Designing a minibinder against the chaperone TorD

The target is TorD from Aeromonas salmonicida: MQEFLATSERRAELYWWFATLFSAELSDKQIAEYDSYDVRSFLKSLSTLDPMRPAVTELNEAIARLLVRDERATALAADFKGLFLADTAVQPYESAHLDASSLGRMQQRLVRLAIDVSAKYPQPVDHLGVELDLMGNLIIRAAEAPSADQREQWLGEQEAVLHGHLLAWFPHFEVACRAADPFGFYGASARLLGVFLTMDANYLSLVKPASSAD

The starting binder has 63 residues: MLSEAEIEKLRLALRAGEISPEEYRDQERFIDALAALAAVPPDETPPNRFLAKIARRFGYKRR

The two are predicted to dock like this:
């Protein structure tokens, strides 16, 4: 119980961290936080995993370049705009990488869950940041569930979003983002997110009980 | 730290051939890395403040 809560909090925090990276530009103050003990510490913890180590190494190298970059906040904001907002951008939307039904499927899911993201997100609901934020929400719902049946419900919702939405399109977005990012901060962040999603999918398959309909 | 239930499921998957020995080790270490992010040294150092700040921006306060 307590271990599941602690692990769930760490998972949600990582999903939400990635949501902040891809949802909006970083201020100079936010960039400066990447020199902190806390950021270096959690990236070091992730680097102990063989699958994550190359991606963490790449991100740490990009962070080191970012921290000393001339006009770093303005320059990184230009990277964000060129990568994700321009007409020729890598489009961080599920429907841009799959098909038009992707937006409708996310809309229907949010309605069913009684979740309104419009106050927080100006983007369409199939935006990468919305799907990542939703994972964090569902993770905490499972951790706070009062019964095993409700916990299994929320674990099932996590699998549906992770496999039916995020993993269905993120690998194609990751390739495009890495190819298009000249500086490499967002490309390295996308690489790390890709490894995290794969490992979290494996984690979910291990903690979710076998279907009772077996 | 893996829970007893998580360890057992991981062992069963390895025994059934559903995951490789490499996947077993990687998953075990992934869960350990997540737990290390939550770790507080015995000297009462607070939890990772950057991640806690991120959670608060999304409406979650650590327990």
């Amino acid at each position: 119980m307590q271990e599941f809560l602690a692990t769930s909090e760490r998972r949600a925090e990582l999903y939400w961290w990635f949501a902040t990276l891809f949802s909006a530009e970083l201020s100079d103050k936010q960039i400066a936080e990447y020199d902190s003990y806390d950021v270096r510490s959690f990236l070091k913890s992730l680097s102990t995993l063989d699958p994550m180590r190359p991606a963490v190494t790449e991100l740490n190298e990009a962070i080191a370049r970012l921290l000393v970059r001339d006009e770093r906040a303005t320059a990184l904001a230009a990277d964000f705009k060129g990568l994700f907002l321009a007409d020729t951008a890598v489009q961080p939307y599920e429907s841009a990488h799959l098909d038009a039904s992707s937006l409708g499927r996310m809309q229907q899911r949010l309605v069913r869950l009684a979740i309104d993201v419009s106050a927080k997100y100006p983007q369409p609901v199939d935006h990468l940041g919305v799907e990542l934020d939703l994972m964090g929400n569902l993770i905490i719902r499972a951790a706070e569930a009062p019964s095993a049946d409700q916990r299994e419900q929320w674990l099932g919702e996590q699998e549906a979003v992770l496999h039916g939405h995020l993993l269905a399109w993120f690998p194609h977005f990751e390739v495009a983002c890495r190819a298009a990012d000249p500086f490499g901060f967002y490309g390295a962040s996308a690489r790390l997110l890709g490894v995290f999603l794969t490992m979290d999918a494996n984690y979910l398959s291990l903690v979710k009980p076998a279907s009772s309909a077996d | 730290m893996l829970s007893e239930a998580e360890i057992e499921k991981l062992r069963l998957a390895l025994r059934a051939g559903e995951i490789s020995p490499e996947e077993y080790r990687d998953q075990e270490r992934f869960i350990d890395a997540l737990a290390a992010l939550a770790a507080v040294p015995p000297d009462e150092t607070p939890p990772n403040r950057f991640l806690a700040k991120i959670a608060r921006r999304f409406g979650y306060k650590r327990r």

The site on TorD is mostly helical. It offers nonpolar side chains such as Trp16, Trp17, Phe42, Tyr203 and Leu206, among charged ones such as Glu9, Arg10, Glu13 and Asp50. All structures and binding outcomes here are computed predictions, not laboratory measurements. Each design makes substitutions in the parent sequence, meaning the best binder so far, and is compared with it.

1. What does Ala38Asp/Tyr60Lys do to the starting binder? Computed binding goes down. The pair adds a negative charge to helix 2 and trades an aromatic loop residue for a positive one. Neither this design nor the start is placed reliably on the target, so contacts cannot explain the drop.

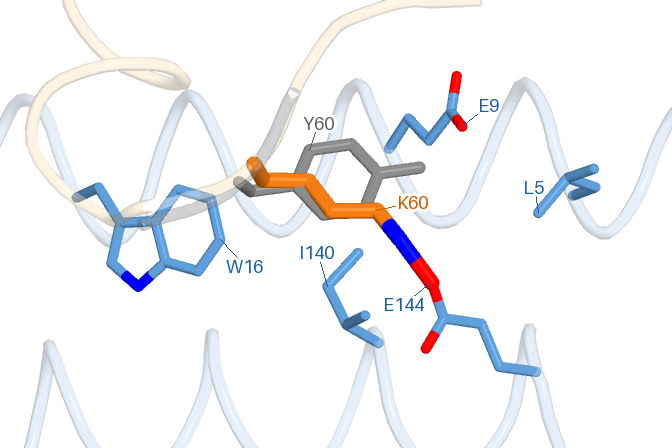
Tyr60Lys is shown with the old side chain in gray, the new one in orange, and target Leu5, Glu9, Trp16, Ile140 and Glu144 in blue. Throughout, dashed lines are the polar contacts of just the one model drawn; the text goes by what most predictions agree on, which may be fewer bonds.

2. Does Leu10Val, in helix 1, make a difference? Predicted affinity is about the same. The side chain becomes shorter but stays nonpolar, and the binder's position remains uncertain. The start is still the parent sequence.

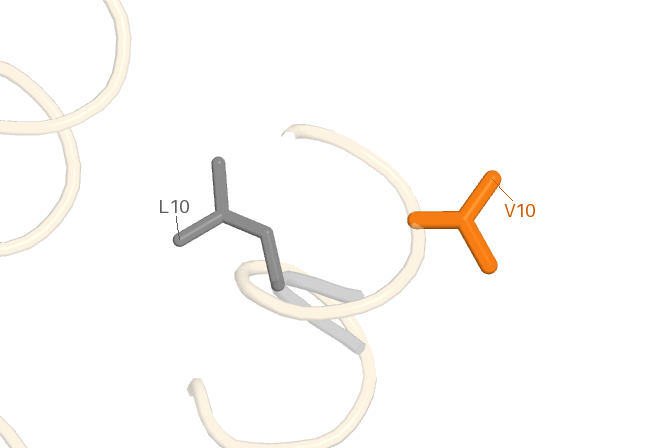
Leu10Val is shown with the old binder laid onto the new pose and no target residue near enough to draw.

3. How does Phe58Tyr fare in helix 3? It is predicted to bind better and is carried forward. The binder now has a well-defined position, with Tyr58 against target Trp16, Ala19, Lys120 and Asp133. It forms hydrogen bonds to target Thr20 and to the backbone of Trp16 and Thr20. These may help settle this particular sequence, though there are no reliable earlier contacts for comparison.

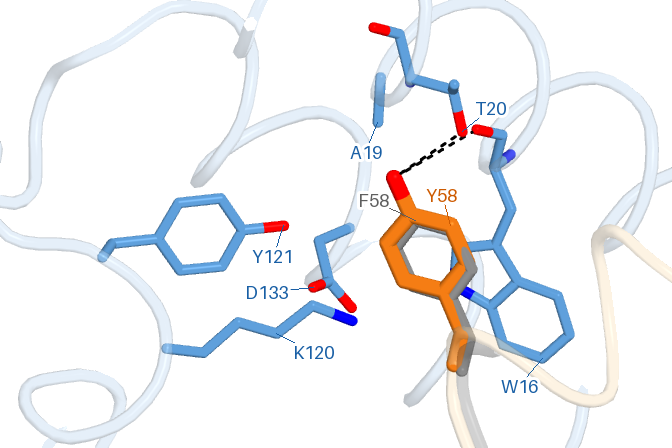
Phe58Tyr is shown among target Trp16, Ala19, Thr20, Lys120 and Asp133.

4. What follows from Gln27Phe/Ala55Trp? The modelled interaction gets weaker. In the parent sequence, Gln27 in helix 2 lies against target Asn202 and Leu206, and Ala55 in helix 3 against target Trp16. With both replaced by large rings, the binder has no dependable placement. Crowding is plausible, but neither substitution can be singled out.

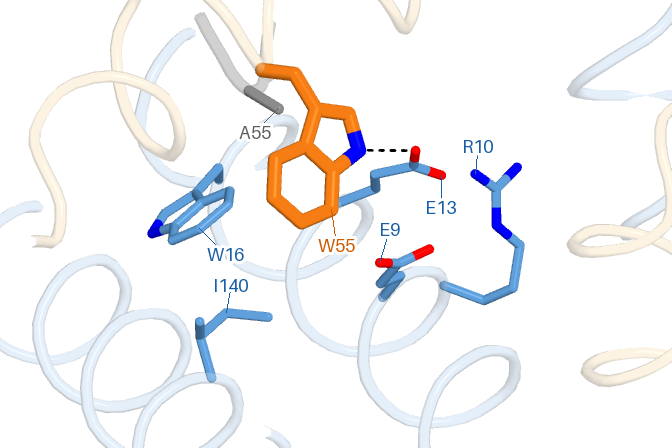
Ala55Trp appears beside target Glu9, Arg10, Glu13, Trp16 and Ile140.

5. What happens with Arg62Tyr, in the binder's closing loop? Predicted affinity is higher, and Tyr62 joins the parent sequence. Arg62 makes a salt bridge with target Glu9 but sits near the like charge of target Arg10. Tyrosine keeps contact with that glutamate and adds a hydrogen bond to target Glu13, so relief of repulsion and the new bond may both help. Elsewhere, binder Lys9 gains a hydrogen bond to the backbone of target Val207.

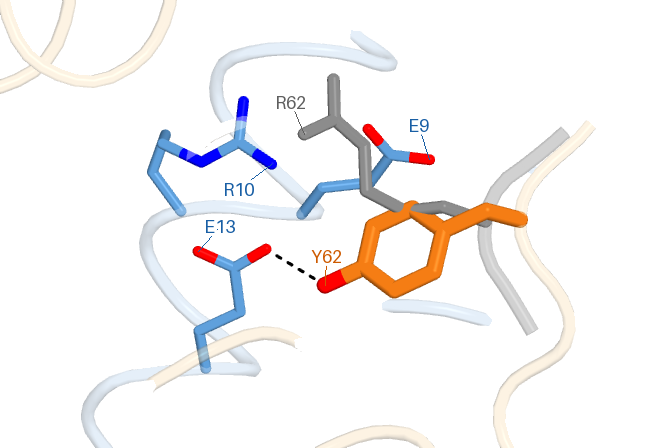
Arg62Tyr is drawn with target Glu9, Arg10 and Glu13.

6. Does Leu2Phe matter at the start of helix 1? Computed binding holds about level, and the substitution is not kept. Leucine only grazes target Glu3, and phenylalanine only grazes target Glu3 and Thr7, so the larger ring seems to bury little extra surface.

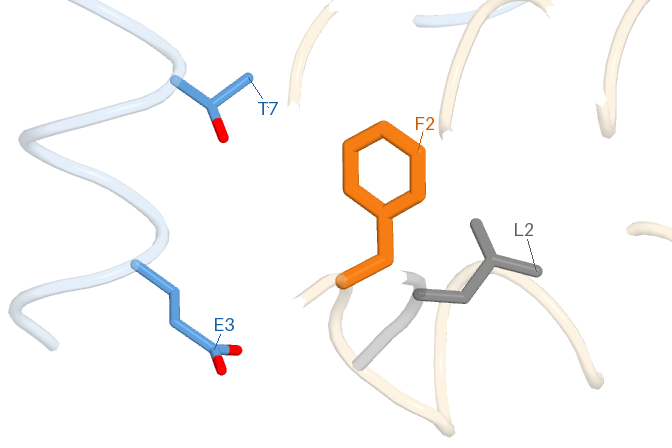
Leu2Phe is shown near target Glu3 and Thr7.

7. What is the effect of Arg29Gln in helix 2? The prediction hardly moves, and the parent sequence stands. A salt bridge with target Asp50 gives way to contact with target Leu49. The bridge may be worth little, or new contacts elsewhere may offset its loss.

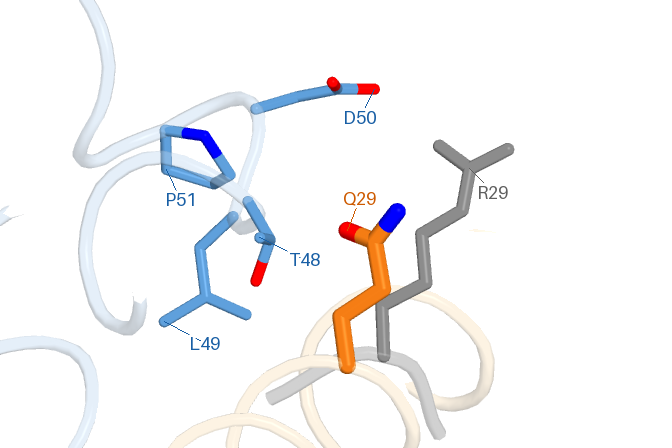
Arg29Gln appears with target Thr48, Leu49, Asp50 and Pro51.

8. What if Tyr58Phe takes the hydroxyl off again? Predicted affinity is essentially unchanged, so Tyr58 stays. The binder shifts and the hydrogen bonds to target Thr20 disappear, but the ring still rests on target Trp16, Ala19 and Asp133. With binder Tyr62 present, ring packing appears to be enough here.

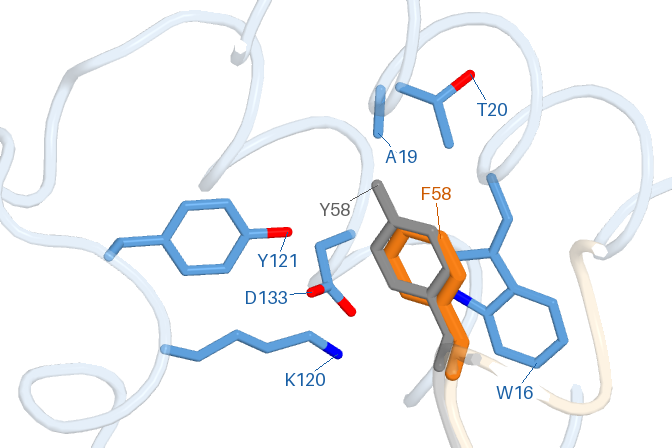
Tyr58Phe is drawn among target Trp16, Ala19, Thr20, Lys120 and Asp133.

9. How does the combination Leu2Phe/Arg29Gln behave? It comes out roughly even in the prediction, as each substitution does alone, and is set aside. Binder Phe2 still only brushes target Glu3, while binder Gln29 replaces the salt bridge to target Asp50 with a hydrogen bond to its backbone.

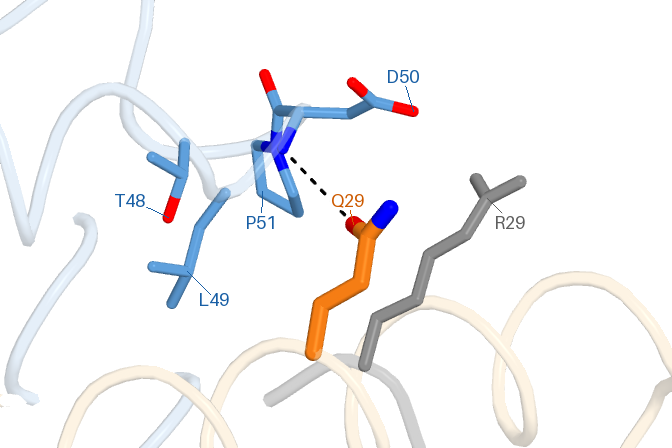
Arg29Gln is shown beside target Thr48, Leu49, Asp50 and Pro51.

10. Where does Pro47Glu/Ala55Ile, both in helix 3, leave the binder? It comes out behind in the prediction. Position 47 moves from target Arg10 to Ser41, Phe42 and Ser45, and Ile55 reaches target Glu13 as well as Trp16. Binder Asn48 loses its hold on target Asp38. Losing a rigid proline or adding a branched side chain could disturb how the helix sits, but this design does not separate the two.

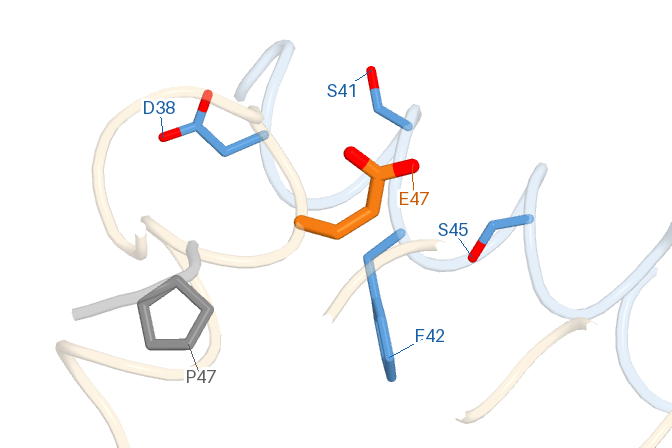
Pro47Glu is shown with target Asp38, Ser41, Phe42 and Ser45, the old binder laid onto the new pose.

11. What comes of Gln27Thr/Leu51Arg? Computed binding goes down sharply, and the binder can no longer be placed with confidence. Leu51 in helix 3 of the parent sequence nestles against target Glu13, Trp17 and Phe42, a largely aromatic patch where burying a charge could be costly. Threonine may also fall short of target Asn202 and Leu206, which Gln27 reaches. Either substitution could be responsible.

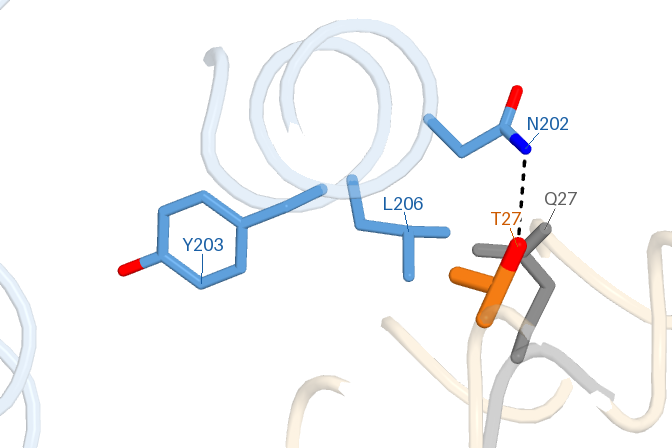
Gln27Thr appears with target Asn202, Tyr203 and Leu206.

12. Does Leu34Met in helix 2 alter anything? The modelled interaction is about as strong as before, so leucine stays. Methionine lies more closely against target Arg10 and Arg11, which leucine only skims. A flexible nonpolar chain of similar size seems to be an even exchange.

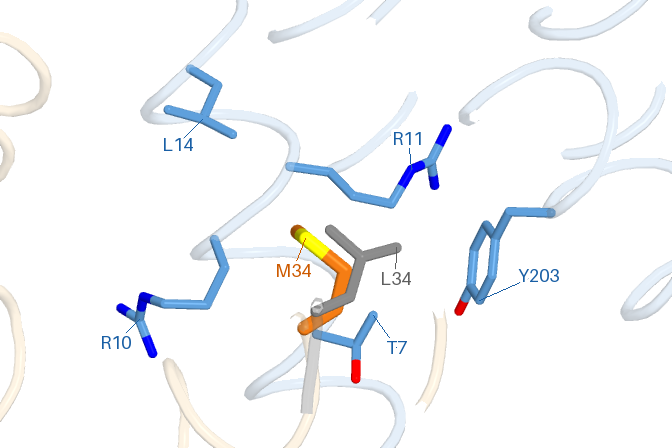
Leu34Met is drawn with target Thr7, Arg10, Arg11, Leu14 and Tyr203.

13. What does Tyr60Phe/Arg63Met do in the closing loop? Predicted affinity is lower. Tyr60 hydrogen-bonds to target Glu9 and lies against Glu9, Trp16 and Ile140, whereas Phe60 touches only target Trp16 and Asn137. Position 63 trades faint contacts for a backbone hydrogen bond with target Asp116, and the binder shifts. The missing hydroxyl is a reasonable suspect, though its removal is not tested alone.

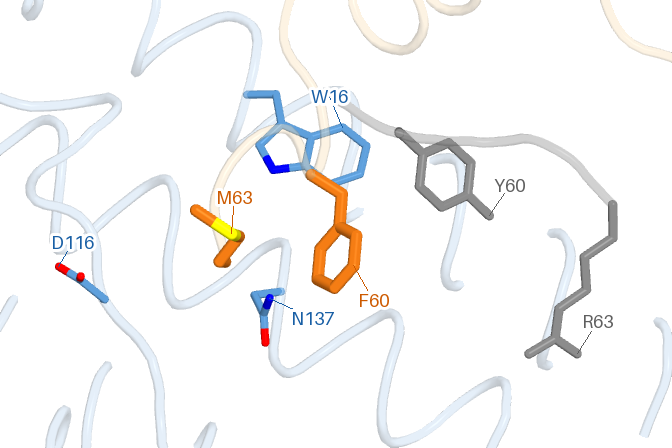
Tyr60Phe/Arg63Met is shown with target Trp16, Asp116 and Asn137, the old binder laid onto the new pose.

14. How does Glu6Leu/Tyr58Phe compare? It is predicted to bind far better and becomes the parent sequence. In helix 1, Glu6 scarcely reaches target Tyr203 and Val207, while Leu6 settles against both and against target Leu206. Phe58 keeps the ring contacts without the hydrogen bonds. Since Tyr58Phe alone is neutral in design 8, the gain probably comes from Glu6Leu, which gives a hydrophobic patch a nonpolar partner in place of a charge.

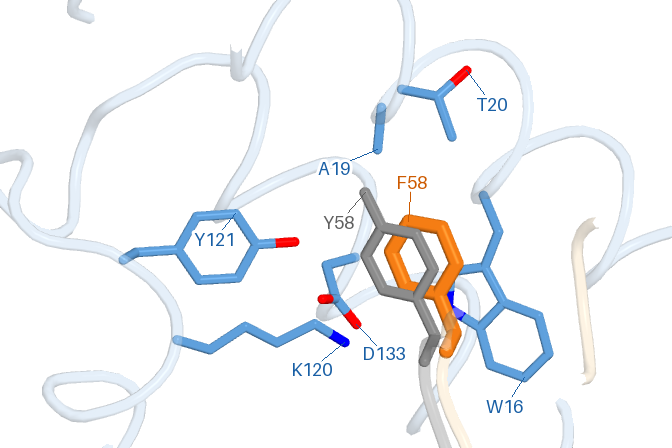
Tyr58Phe appears among target Trp16, Ala19, Thr20, Lys120 and Asp133.

15. What is the result of Leu2Lys/Lys9Phe in helix 1? The modelled interaction gets much weaker. In the parent sequence, Leu2 now lies against target Glu3 and Phe4, contacts that lysine all but loses. Binder Lys9 hydrogen-bonds to the backbone of target Leu206 and Lys208, which a phenyl ring cannot do, and Phe9 meets target Pro209 and Ala210 instead. Binder Leu6 and Gln27 also lose contacts, and either substitution may contribute.

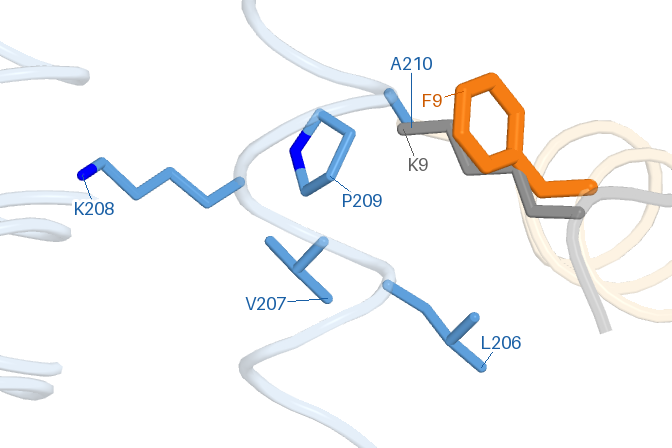
Lys9Phe is drawn beside target Leu206, Val207, Lys208, Pro209 and Ala210.

16. Does Arg29Gln/Phe58His move the prediction? Computed binding stays about the same, and neither substitution is kept. Gln29 swaps the salt bridge with target Asp50 for hydrogen bonds. His58 stays on target Trp16 and hydrogen-bonds to target Thr20, Lys120 and Asp133, but gives up some packing. Polar groups must shed water to form such bonds, which may explain the lack of a net gain.

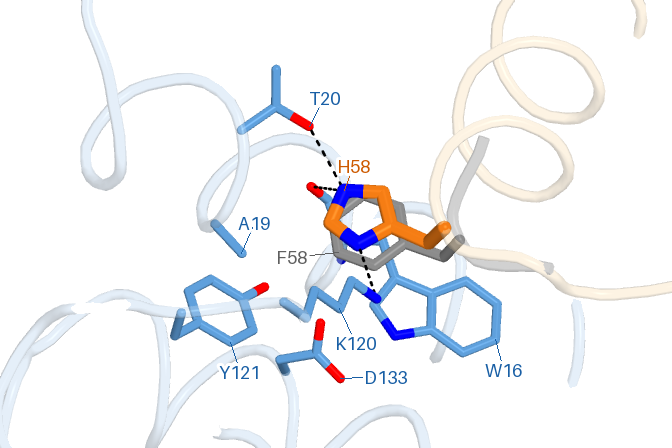
Phe58His is shown with target Trp16, Ala19, Thr20, Lys120 and Asp133.

17. What about Ala55Gly in helix 3? Predicted affinity is little changed, and alanine remains. Its methyl group rests on target Trp16, while glycine makes only glancing contact with target Glu13 and Trp16. The methyl therefore seems to contribute little.

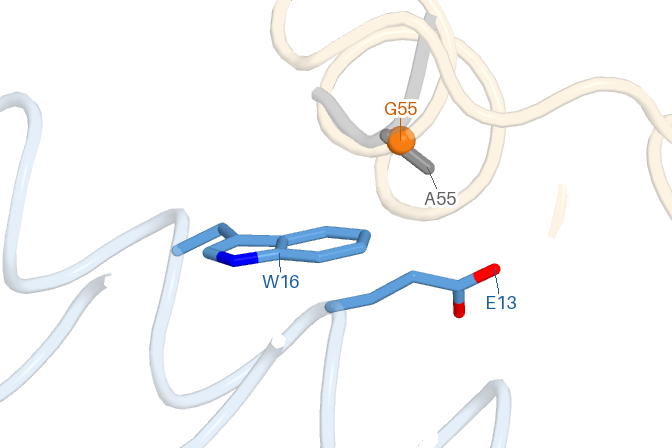
Ala55Gly appears next to target Glu13 and Trp16.

18. How does Asp26Ile play out in helix 2? It roughly ties with the parent sequence in the prediction and is not adopted. Isoleucine keeps the contact with target Pro51 and removes a negative charge near target Asp50. However, binder Gln27 loses hydrogen bonds and binder Arg29 loses its salt bridge, which may cancel any benefit.

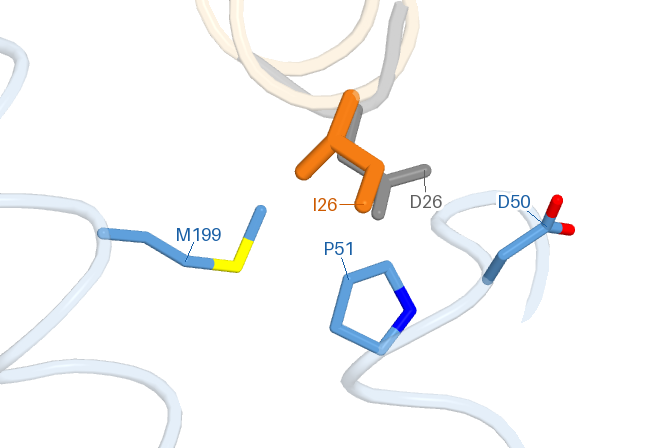
Asp26Ile is drawn with target Asp50, Pro51 and Met199.

19. What does Leu34Phe/Leu51Tyr bring? The design is predicted to bind worse. Phe34 leaves target Thr7 and Tyr203 for Arg10 and Leu14, and Tyr51 reaches those same two residues while keeping target Glu13 and Phe42. Binder Gln27, Phe30 and Ala33 each lose a contact. The added bulk may push helix 2 out of place, though the two rings cannot be judged separately.

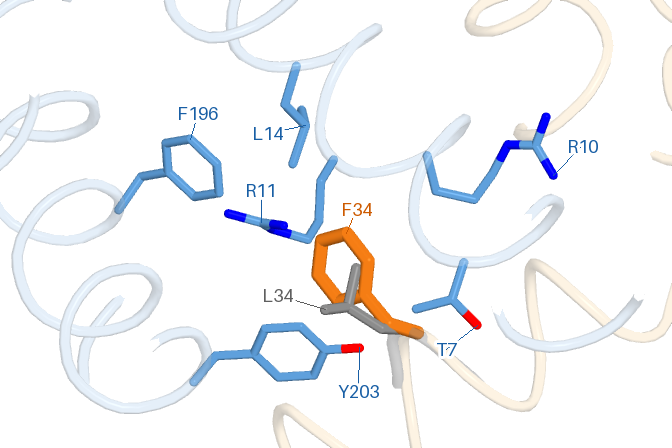
Leu34Phe is shown among target Thr7, Arg10, Arg11, Leu14, Phe196 and Tyr203.

The best overall is design 14, which is predicted to bind far better than the start and differs from it by Glu6Leu/Arg62Tyr: MLSEALIEKLRLALRAGEISPEEYRDQERFIDALAALAAVPPDETPPNRFLAKIARRFGYKYR

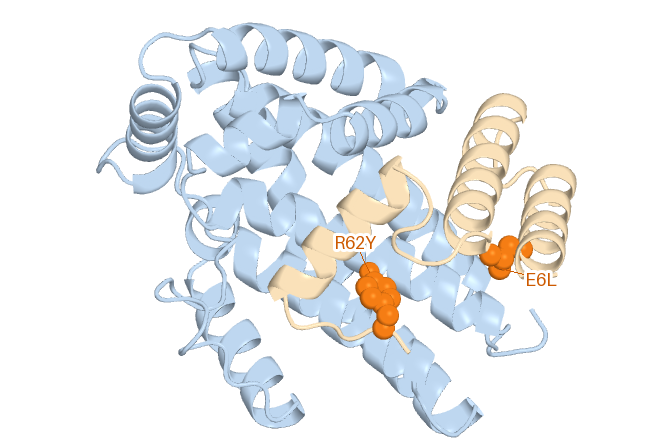
The final complex shows the target in pale blue, the binder in pale orange, and the side chains of Glu6Leu/Arg62Tyr as orange spheres.

What does TorD want from a binder? The predictions favor leucine at binder position 6, against target Tyr203, Leu206 and Val207, and tyrosine over arginine at 62, beside target Glu9, Arg10 and Glu13. Position 58 suits a ring against target Trp16, with phenylalanine, tyrosine and histidine all tolerated in designs carrying Tyr62. Binder Phe30, Phe50 and Ile54 supply further nonpolar packing in the model, though they are never varied.

On the less certain evidence of paired substitutions, the predictions also favor keeping the binder's leucines at 2, 34 and 51, and the hydrogen-bonding side chains of its Lys9, Gln27 and Tyr60. They favor a small residue at 55, and argue against charge at 2 or 51 and against large rings at 34 and 51 together. The substitutions tried at 26 and 29, near target Asp50, bring no predicted gain.